The target is the phosphatase-like domain-containing beta-lactamase hydrolase-like protein from Gammaproteobacteria.

Target sequence: MSLSIPNLLFVEPNHYAGGYVSPEALEQVKAAGITHVIDMLPDNEHGGFDEAGLAGELGLFYAHLPILGGHDLSRDNAEALDRLLAEAGDSKVLVHCMSGNRVGALFALRAHWVQGLPAVEALQVGRRYGLTKLEPLVIQLIGL

Starting binder sequence: SLAGYLLSDAIDDLAVLKVLFGSSSDKYQQIAKYIEKLKKADDEEAKIIYKKIEKLIEELKEENQ

Computed backbone of the complex, before any changes:
Amino acid sequence: MSLSIPNLLFVEPNHYAGGYVSPEALEQVKAAGITHVIDMLPDNEHGGFDEAGLAGELGLFYAHLPILGGHDLSRDNAEALDRLLAEAGDSKVLVHCMSGNRVGALFALRAHWVQGLPAVEALQVGRRYGLTKLEPLVIQLIGL
Amino acid sequence: SLAGYLLSDAIDDLAVLKVLFGSSSDKYQQIAKYIEKLKKADDEEAKIIYKKIEKLIEELKEENQ
Repeated sequence: MSLSIPNLLFVEPNHYAGGYVSPEALEQVKAAGITHVIDMLPDNEHGGFDEAGLAGELGLFYAHLPILGGHDLSRDNAEALDRLLAEAGDSKVLVHCMSGNRVGALFALRAHWVQGLPAVEALQVGRRYGLTKLEPLVIQLIGL
Repeated sequence: SLAGYLLSDAIDDLAVLKVLFGSSSDKYQQIAKYIEKLKKADDEEAKIIYKKIEKLIEELKEENQ
């Protein structure tokens, strides 16, 4: 099943990380057997699309964890991501923003601040989840 | 939408510029102002604004060589 989501990555065993999710893509997400969506777009990046509403109609678990700027790349939000992933357990989860970059950044911070991985290993986790442009910011935040 | 993509990209650019060069320069502040305009732009306006942001980013990088 093809998902029309930019920069989509699969990280074993059950995580998908990517960019913008259109209404059409959200239908594909449901059809692909993904059951949980963590939406990291701030409200002003949705373009008027009610993602939460459609997710509800499709029977998807939906959580909104908006990451607007560098201040939102915080320990509190890394902890929130960790709790949401724990609630999903082994279910297939999509975590998305606009390009996937903020997703990768927050996964790096979760790996270091919440899971206790050494900073170098946590940075590699971020890269697996889509971290590219924001890497210098993550490097600074985790003390490399 | 294109405007949404360009906004997200510009916000990320600004966050990186702050790490690399700080936030005190006139060019940094100009980029931040253009990002506020970009929040209200349609796709065609967004292209124009983003080109201005790209130019300012390049100039800021040149100033810090």

All structures and outcomes here were computed, and none was measured in a laboratory.

## Round 1: G4A, A15D, D42T

Together, G4A, A15D and D42T were predicted to be highly favorable for binding. In the binder's first helix, Ala15 had only grazed target Leu137, whereas Asp15 formed a hydrogen bond to the backbone of target Gly70. A carboxylate is a good partner for an exposed backbone amide, so this may have supplied a new anchor.

Binder Ala4 kept glycine's faint contact with target Met98 and also brushed Glu45, and alanine generally stabilizes a helix better than glycine. Loop position 42 made no lasting contact with either side chain. Binder Asp12, though unedited, gained a hydrogen bond to target Asn101. The credit could not be divided among the edits, and all three passed into the new parent.

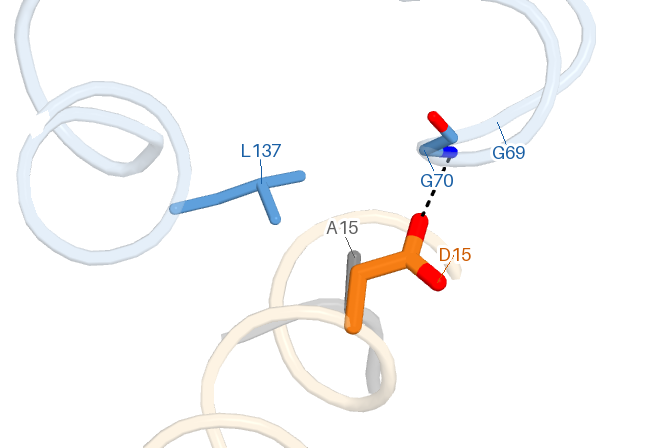
A15D beside target Gly69, Gly70 and Leu137, with the old side chain in gray, the new one in orange and target residues in blue. Throughout, dashed lines are the polar contacts of just the one model drawn; the description keeps to bonds found in a majority of the models.

## Round 2: Y5R, A10T, I11T, K40T

Carrying Y5R, A10T, I11T and K40T, the binder was predicted to interact more strongly than the parent. Binder Arg5 lay against target Met98 as tyrosine had, suggesting that an aromatic ring was unnecessary there. Thr11, like isoleucine, only skimmed target Leu68, Gly69 and Arg102, and positions 10 and 40 stayed out of the interface. Binder Asp9 added a backbone hydrogen bond to target Lys133, perhaps through a small shift in how the helix sat. All four edits were carried forward.

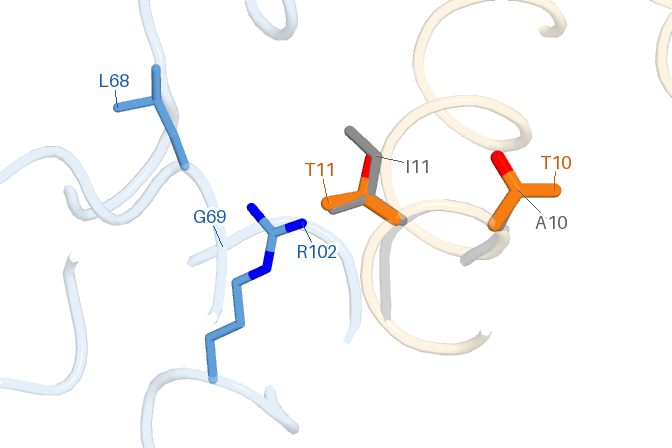
I11T and A10T, with target Leu68, Gly69 and Arg102.

## Round 3: D9E, D12E, V19L, K39R

The D9E, D12E, V19L, K39R variant showed greatly reduced predicted binding. Binder Glu9 kept the backbone hydrogen bond to target Lys133 but lost the salt bridge. Glu12 still paired with target Arg102 and rested on Leu134, but gave up the hydrogen bond to Asn101 and its packing against Arg102 and Lys133.

Farther along the binder helix, Leu19 retained target Pro136 and Gln140 but lost Leu137, while unedited Val16 came away from Lys133, Leu134 and Pro136. Arg39, like lysine, only brushed target Asn44, and binder Ser8 gained a hydrogen bond to Arg102. Every edit preserved charge, so the longer side chains probably disturbed a close fit. The parent was kept.

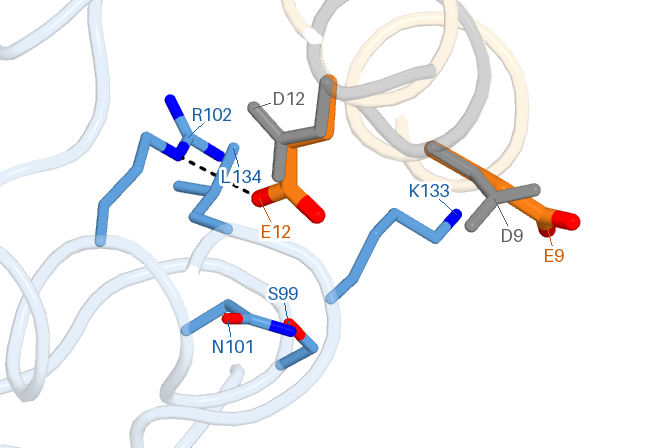
D12E and D9E, with target Asn101, Arg102, Lys133 and Leu134.

## Round 4: L7V, D9S, D13S

The combination of L7V, D9S and D13S was predicted to be highly unfavorable. The variant could not be placed reliably on the target, so its contacts were unknown. In the parent, binder Asp9 and Asp13, one helical turn apart, both formed salt bridges with target Lys133, while Leu7 merely grazed Asn44. Neutral serines cannot supply that charge pairing, which was the likeliest cause of the loss. The edits were dropped.

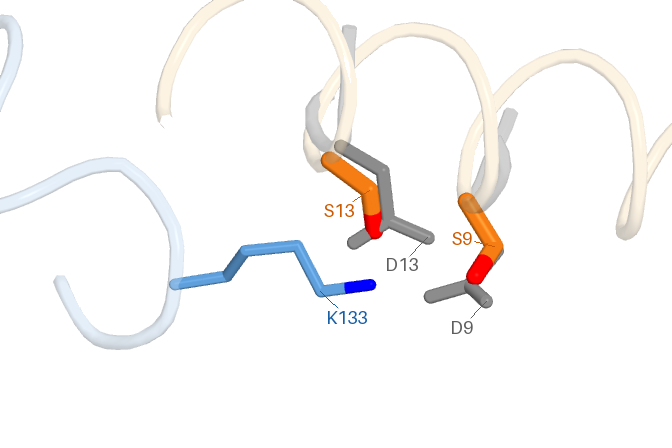
D9S and D13S near target Lys133, with the variant overlaid on the parent's pose.

## Round 5: K37Q, E54Q

With K37Q and E54Q, the binder's modelled interaction roughly matched the parent's. These positions, in its second and third helices, had no persistent target contact before or after. Binder Ser8 lost a backbone hydrogen bond to target Arg102 at no evident cost. The parent stayed.

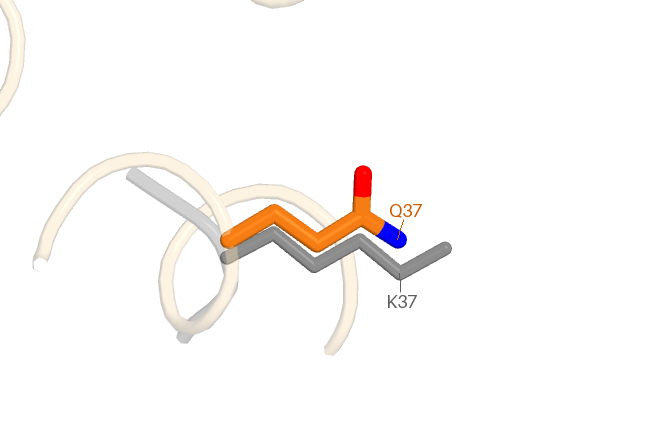
K37Q, with no target residue near enough to draw.

## Round 6: A4E, L7G, D9S, D15P

The A4E, L7G, D9S, D15P variant showed much weaker predicted binding and had no dependable docked position. In the parent, binder Ala4 sat against target Glu45, so a glutamate there risked repulsion. Ser9 removed a charge partner of target Lys133, and Pro15 removed the side chain that bonded to Gly70. Glycine at 7 and proline at 15 could also have destabilized the helix. Any of these might have contributed, and none was kept.

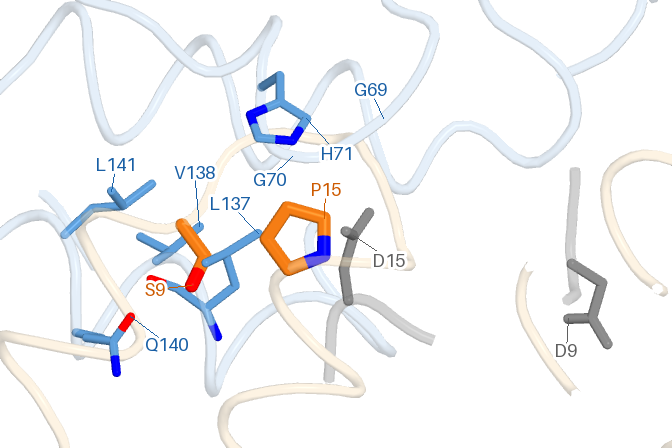
D15P and D9S overlaid on the parent's pose, with target residues including Gly69, Gly70 and Leu137.

## Round 7: D9A, D12V, D15E

As a set, D9A, D12V and D15E were computed to harm binding severely. No trustworthy complex emerged. Binder Ala9 and Val12 could not reproduce the aspartates' salt bridges to target Lys133 and Arg102, nor could valine's side chain bond to Asn101. Glu15 kept its charge, but whether it could suit target Gly70 was impossible to judge amid those losses. The parent was retained.

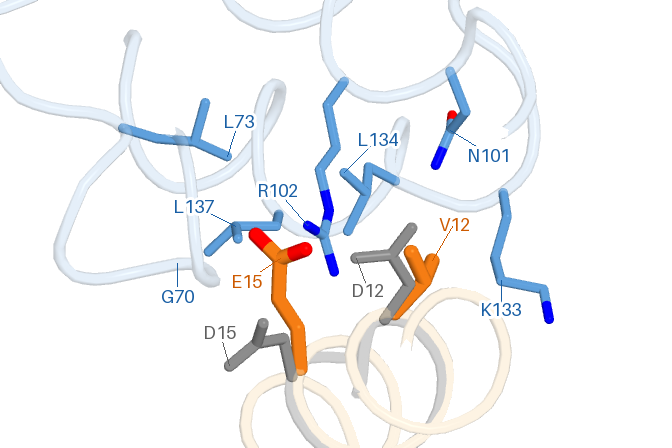
D15E and D12V overlaid on the parent's pose, with target Gly70, Asn101, Arg102 and Lys133 among those drawn.

## Round 8: R5K, D12P

Bearing R5K and D12P, the binder was expected to hold the target far more weakly than the parent did. Its placement was uncertain. Replacing binder Arg5, which lay on target Met98, with lysine was chemically mild. Asp12, however, had engaged target Asn101, Arg102, Lys133 and Leu134, and proline both removed its charge and interrupted the helix's backbone hydrogen bonding. D12P was thus the stronger suspect, though both edits were discarded.

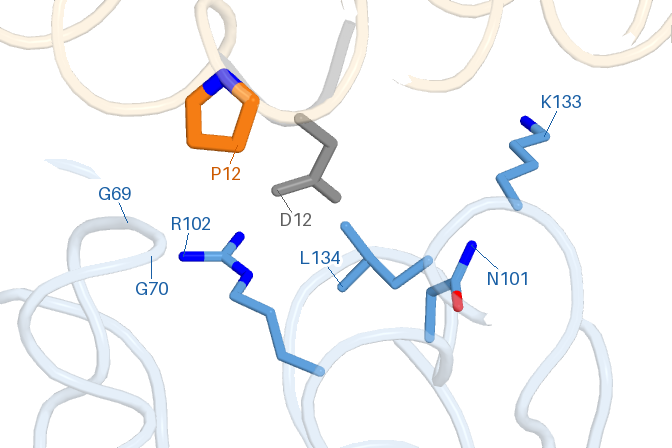
D12P, with target residues including Asn101, Arg102, Lys133 and Leu134.

## Round 9: D13N, D15P

The D13N, D15P variant showed a large fall in predicted binding, with no reliable binding geometry. Asparagine at binder position 13 preserved aspartate's shape but not the charge that paired with target Lys133. Pro15 could not make the side-chain bond to target Gly70 and may have bent the helix. The two effects could not be separated, and the parent stood.

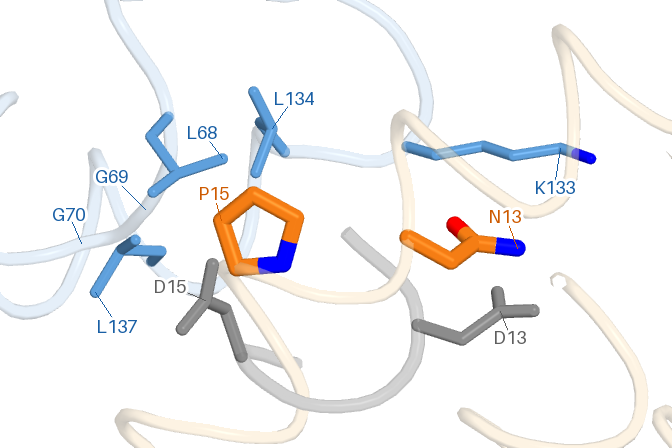
D15P and D13N, with target residues including Gly70, Lys133 and Leu137.

## Round 10: L7E, D9T, D12I

L7E, D9T and D12I together had a strongly unfavorable predicted effect. The binder's position again could not be resolved. Thr9 and Ile12 left target Lys133 and Arg102 each without one of the parent's acidic partners. The new acid at binder position 7, where leucine had just reached target Asn44, did not compensate, suggesting that the location of a charge mattered. These edits were set aside.

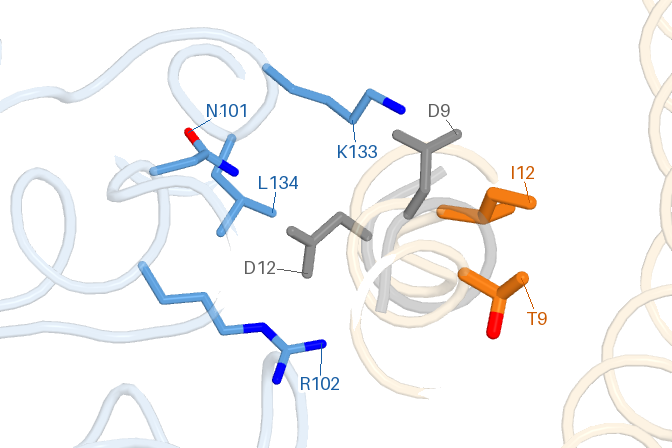
D12I and D9T overlaid on the parent's pose, with target Asn101, Arg102, Lys133 and Leu134.

## Round 11: L6H, I35V

Carrying L6H and I35V, the binder formed a stronger predicted interaction than the parent. Neither position 6 in its first helix nor position 35 in its second held a lasting target contact before or after, so the contacts did not explain the gain. An effect on the binder's own fold was possible. This variant became the parent.

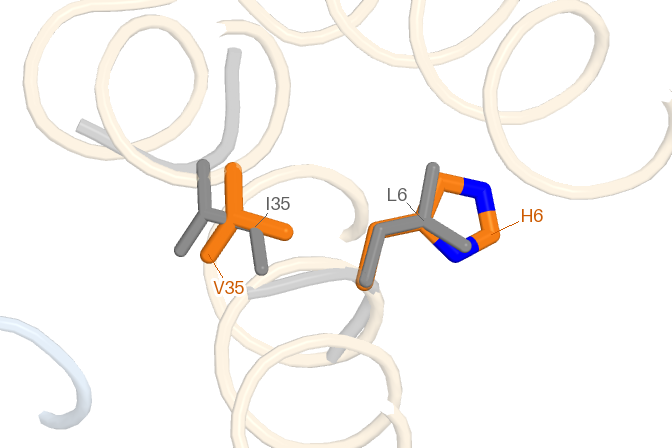
L6H and I35V, with no target residue close enough to show.

## Round 12: D9E, D12P

The D9E, D12P variant showed sharply reduced modelled binding and could not be docked with confidence. Binder Glu9 had lacked the salt bridge to target Lys133 in round 3, and Pro12 again removed the carboxylate serving Asn101 and Arg102. Keeping an acid at position 9 was not enough in this pairing, and the parent was unchanged.

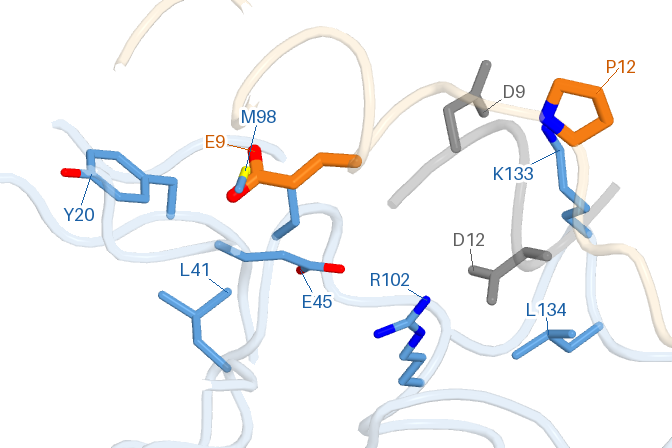
D12P and D9E overlaid on the parent's pose, with target residues including Met98, Arg102, Lys133 and Leu134.

## Round 13: F21Y, K61E

F21Y with K61E had essentially no predicted effect on binding. Neither the added hydroxyl in the binder's first helix nor the reversed charge in its third made a sustained contact with the target, and the original residues had made none either. The edits were not adopted.

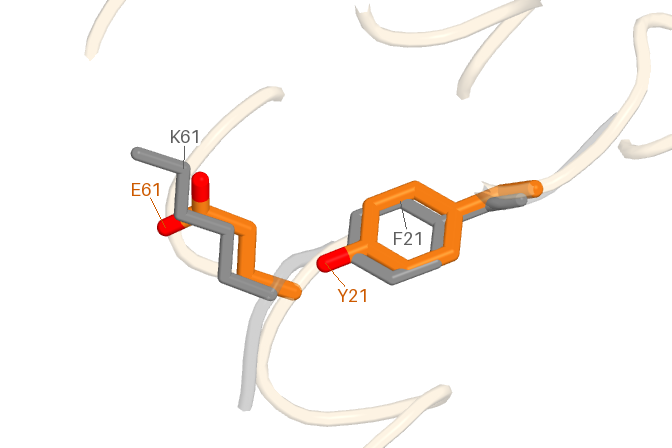
F21Y and K61E, with no target residue within drawing range.

## Round 14: S23D, S24K

With S23D and S24K, the binder's computed interaction was about equal to the parent's. Both positions lay in the loop after its first helix and stayed clear of the target, which probably explained why the new charges mattered little. The parent was kept.

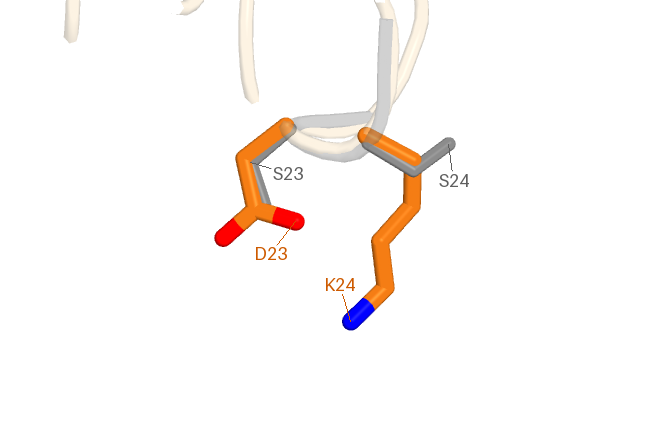
S23D and S24K, with no target residue nearby to draw.

## Round 15: L2I, F21Y, K37Q

The L2I, F21Y, K37Q variant showed essentially unchanged predicted binding. None of these binder positions engaged the target with either side chain, consistent with the neutral results involving F21Y and K37Q earlier. No edit was carried forward.

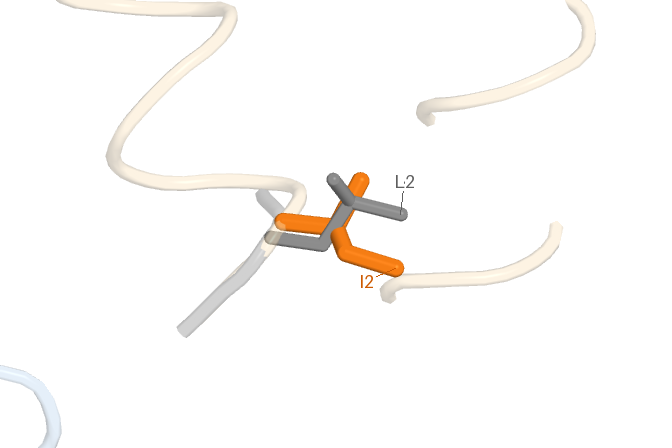
L2I, with no target residue close enough to include.

## Round 16: D9E, D12E, D13E, D15P

Combining D9E, D12E, D13E and D15P was predicted to be very unfavorable. No credible bound arrangement was found. The binder's glutamates kept the charges that had faced target Lys133 and Arg102, but their extra length may have misplaced them, as round 3 suggested. Pro15 also removed the Gly70 anchor and threatened the helix, so length alone could not be blamed. The parent remained.

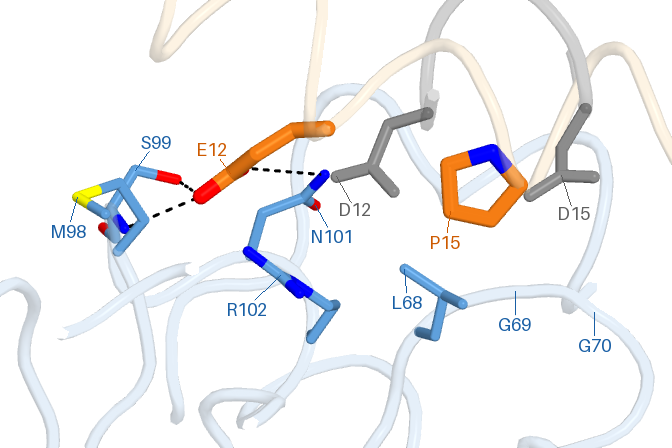
D12E and D15P, with target residues including Gly70, Asn101 and Arg102.

## What the predictions favor

The best design came from round 11 and carried G4A, Y5R, L6H, A10T, I11T, A15D, I35V, K40T and D42T. It had a confidently modelled interface and far better predicted binding than the start.

Final binder sequence: SLAARHLSDTTDDLDVLKVLFGSSSDKYQQIAKYVEKLKTATDEEAKIIYKKIEKLIEELKEENQ

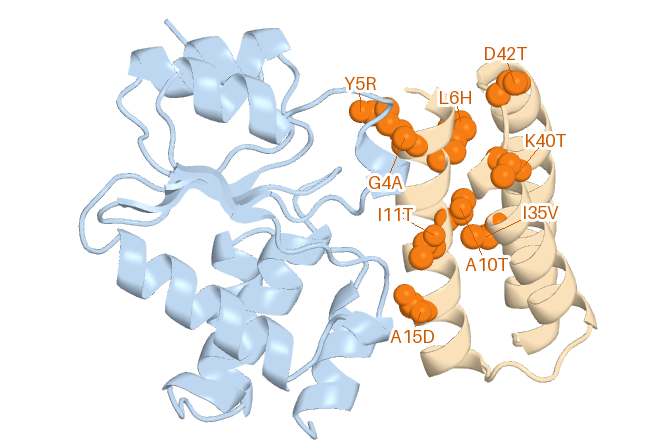
The whole final complex, with the target in pale blue, the binder in pale orange and side chains that differ from the start as orange spheres.

The predictions favor an intact first helix presenting aspartates at binder positions 9, 12, 13 and 15. Asp9 and Asp13 paired with target Lys133, Asp12 with Arg102 and Asn101, and Asp15 with the Gly70 backbone. Every variant that altered any of these aspartates fared far worse, although none changed just one residue.

Around that core, the modelled interface favors compact hydrophobic side chains at 16 and 19, where valines covered target Lys133, Leu134, Pro136, Leu137 and Gln140. Toward the helix's start, it accommodates a small alanine at 4 against target Glu45, with serine at 8 and tyrosine or arginine at 5 against Met98. Positions away from the target were generally tolerant. The predictions argue against neutralizing the aspartates, lengthening them to glutamate, or placing proline in the binding helix.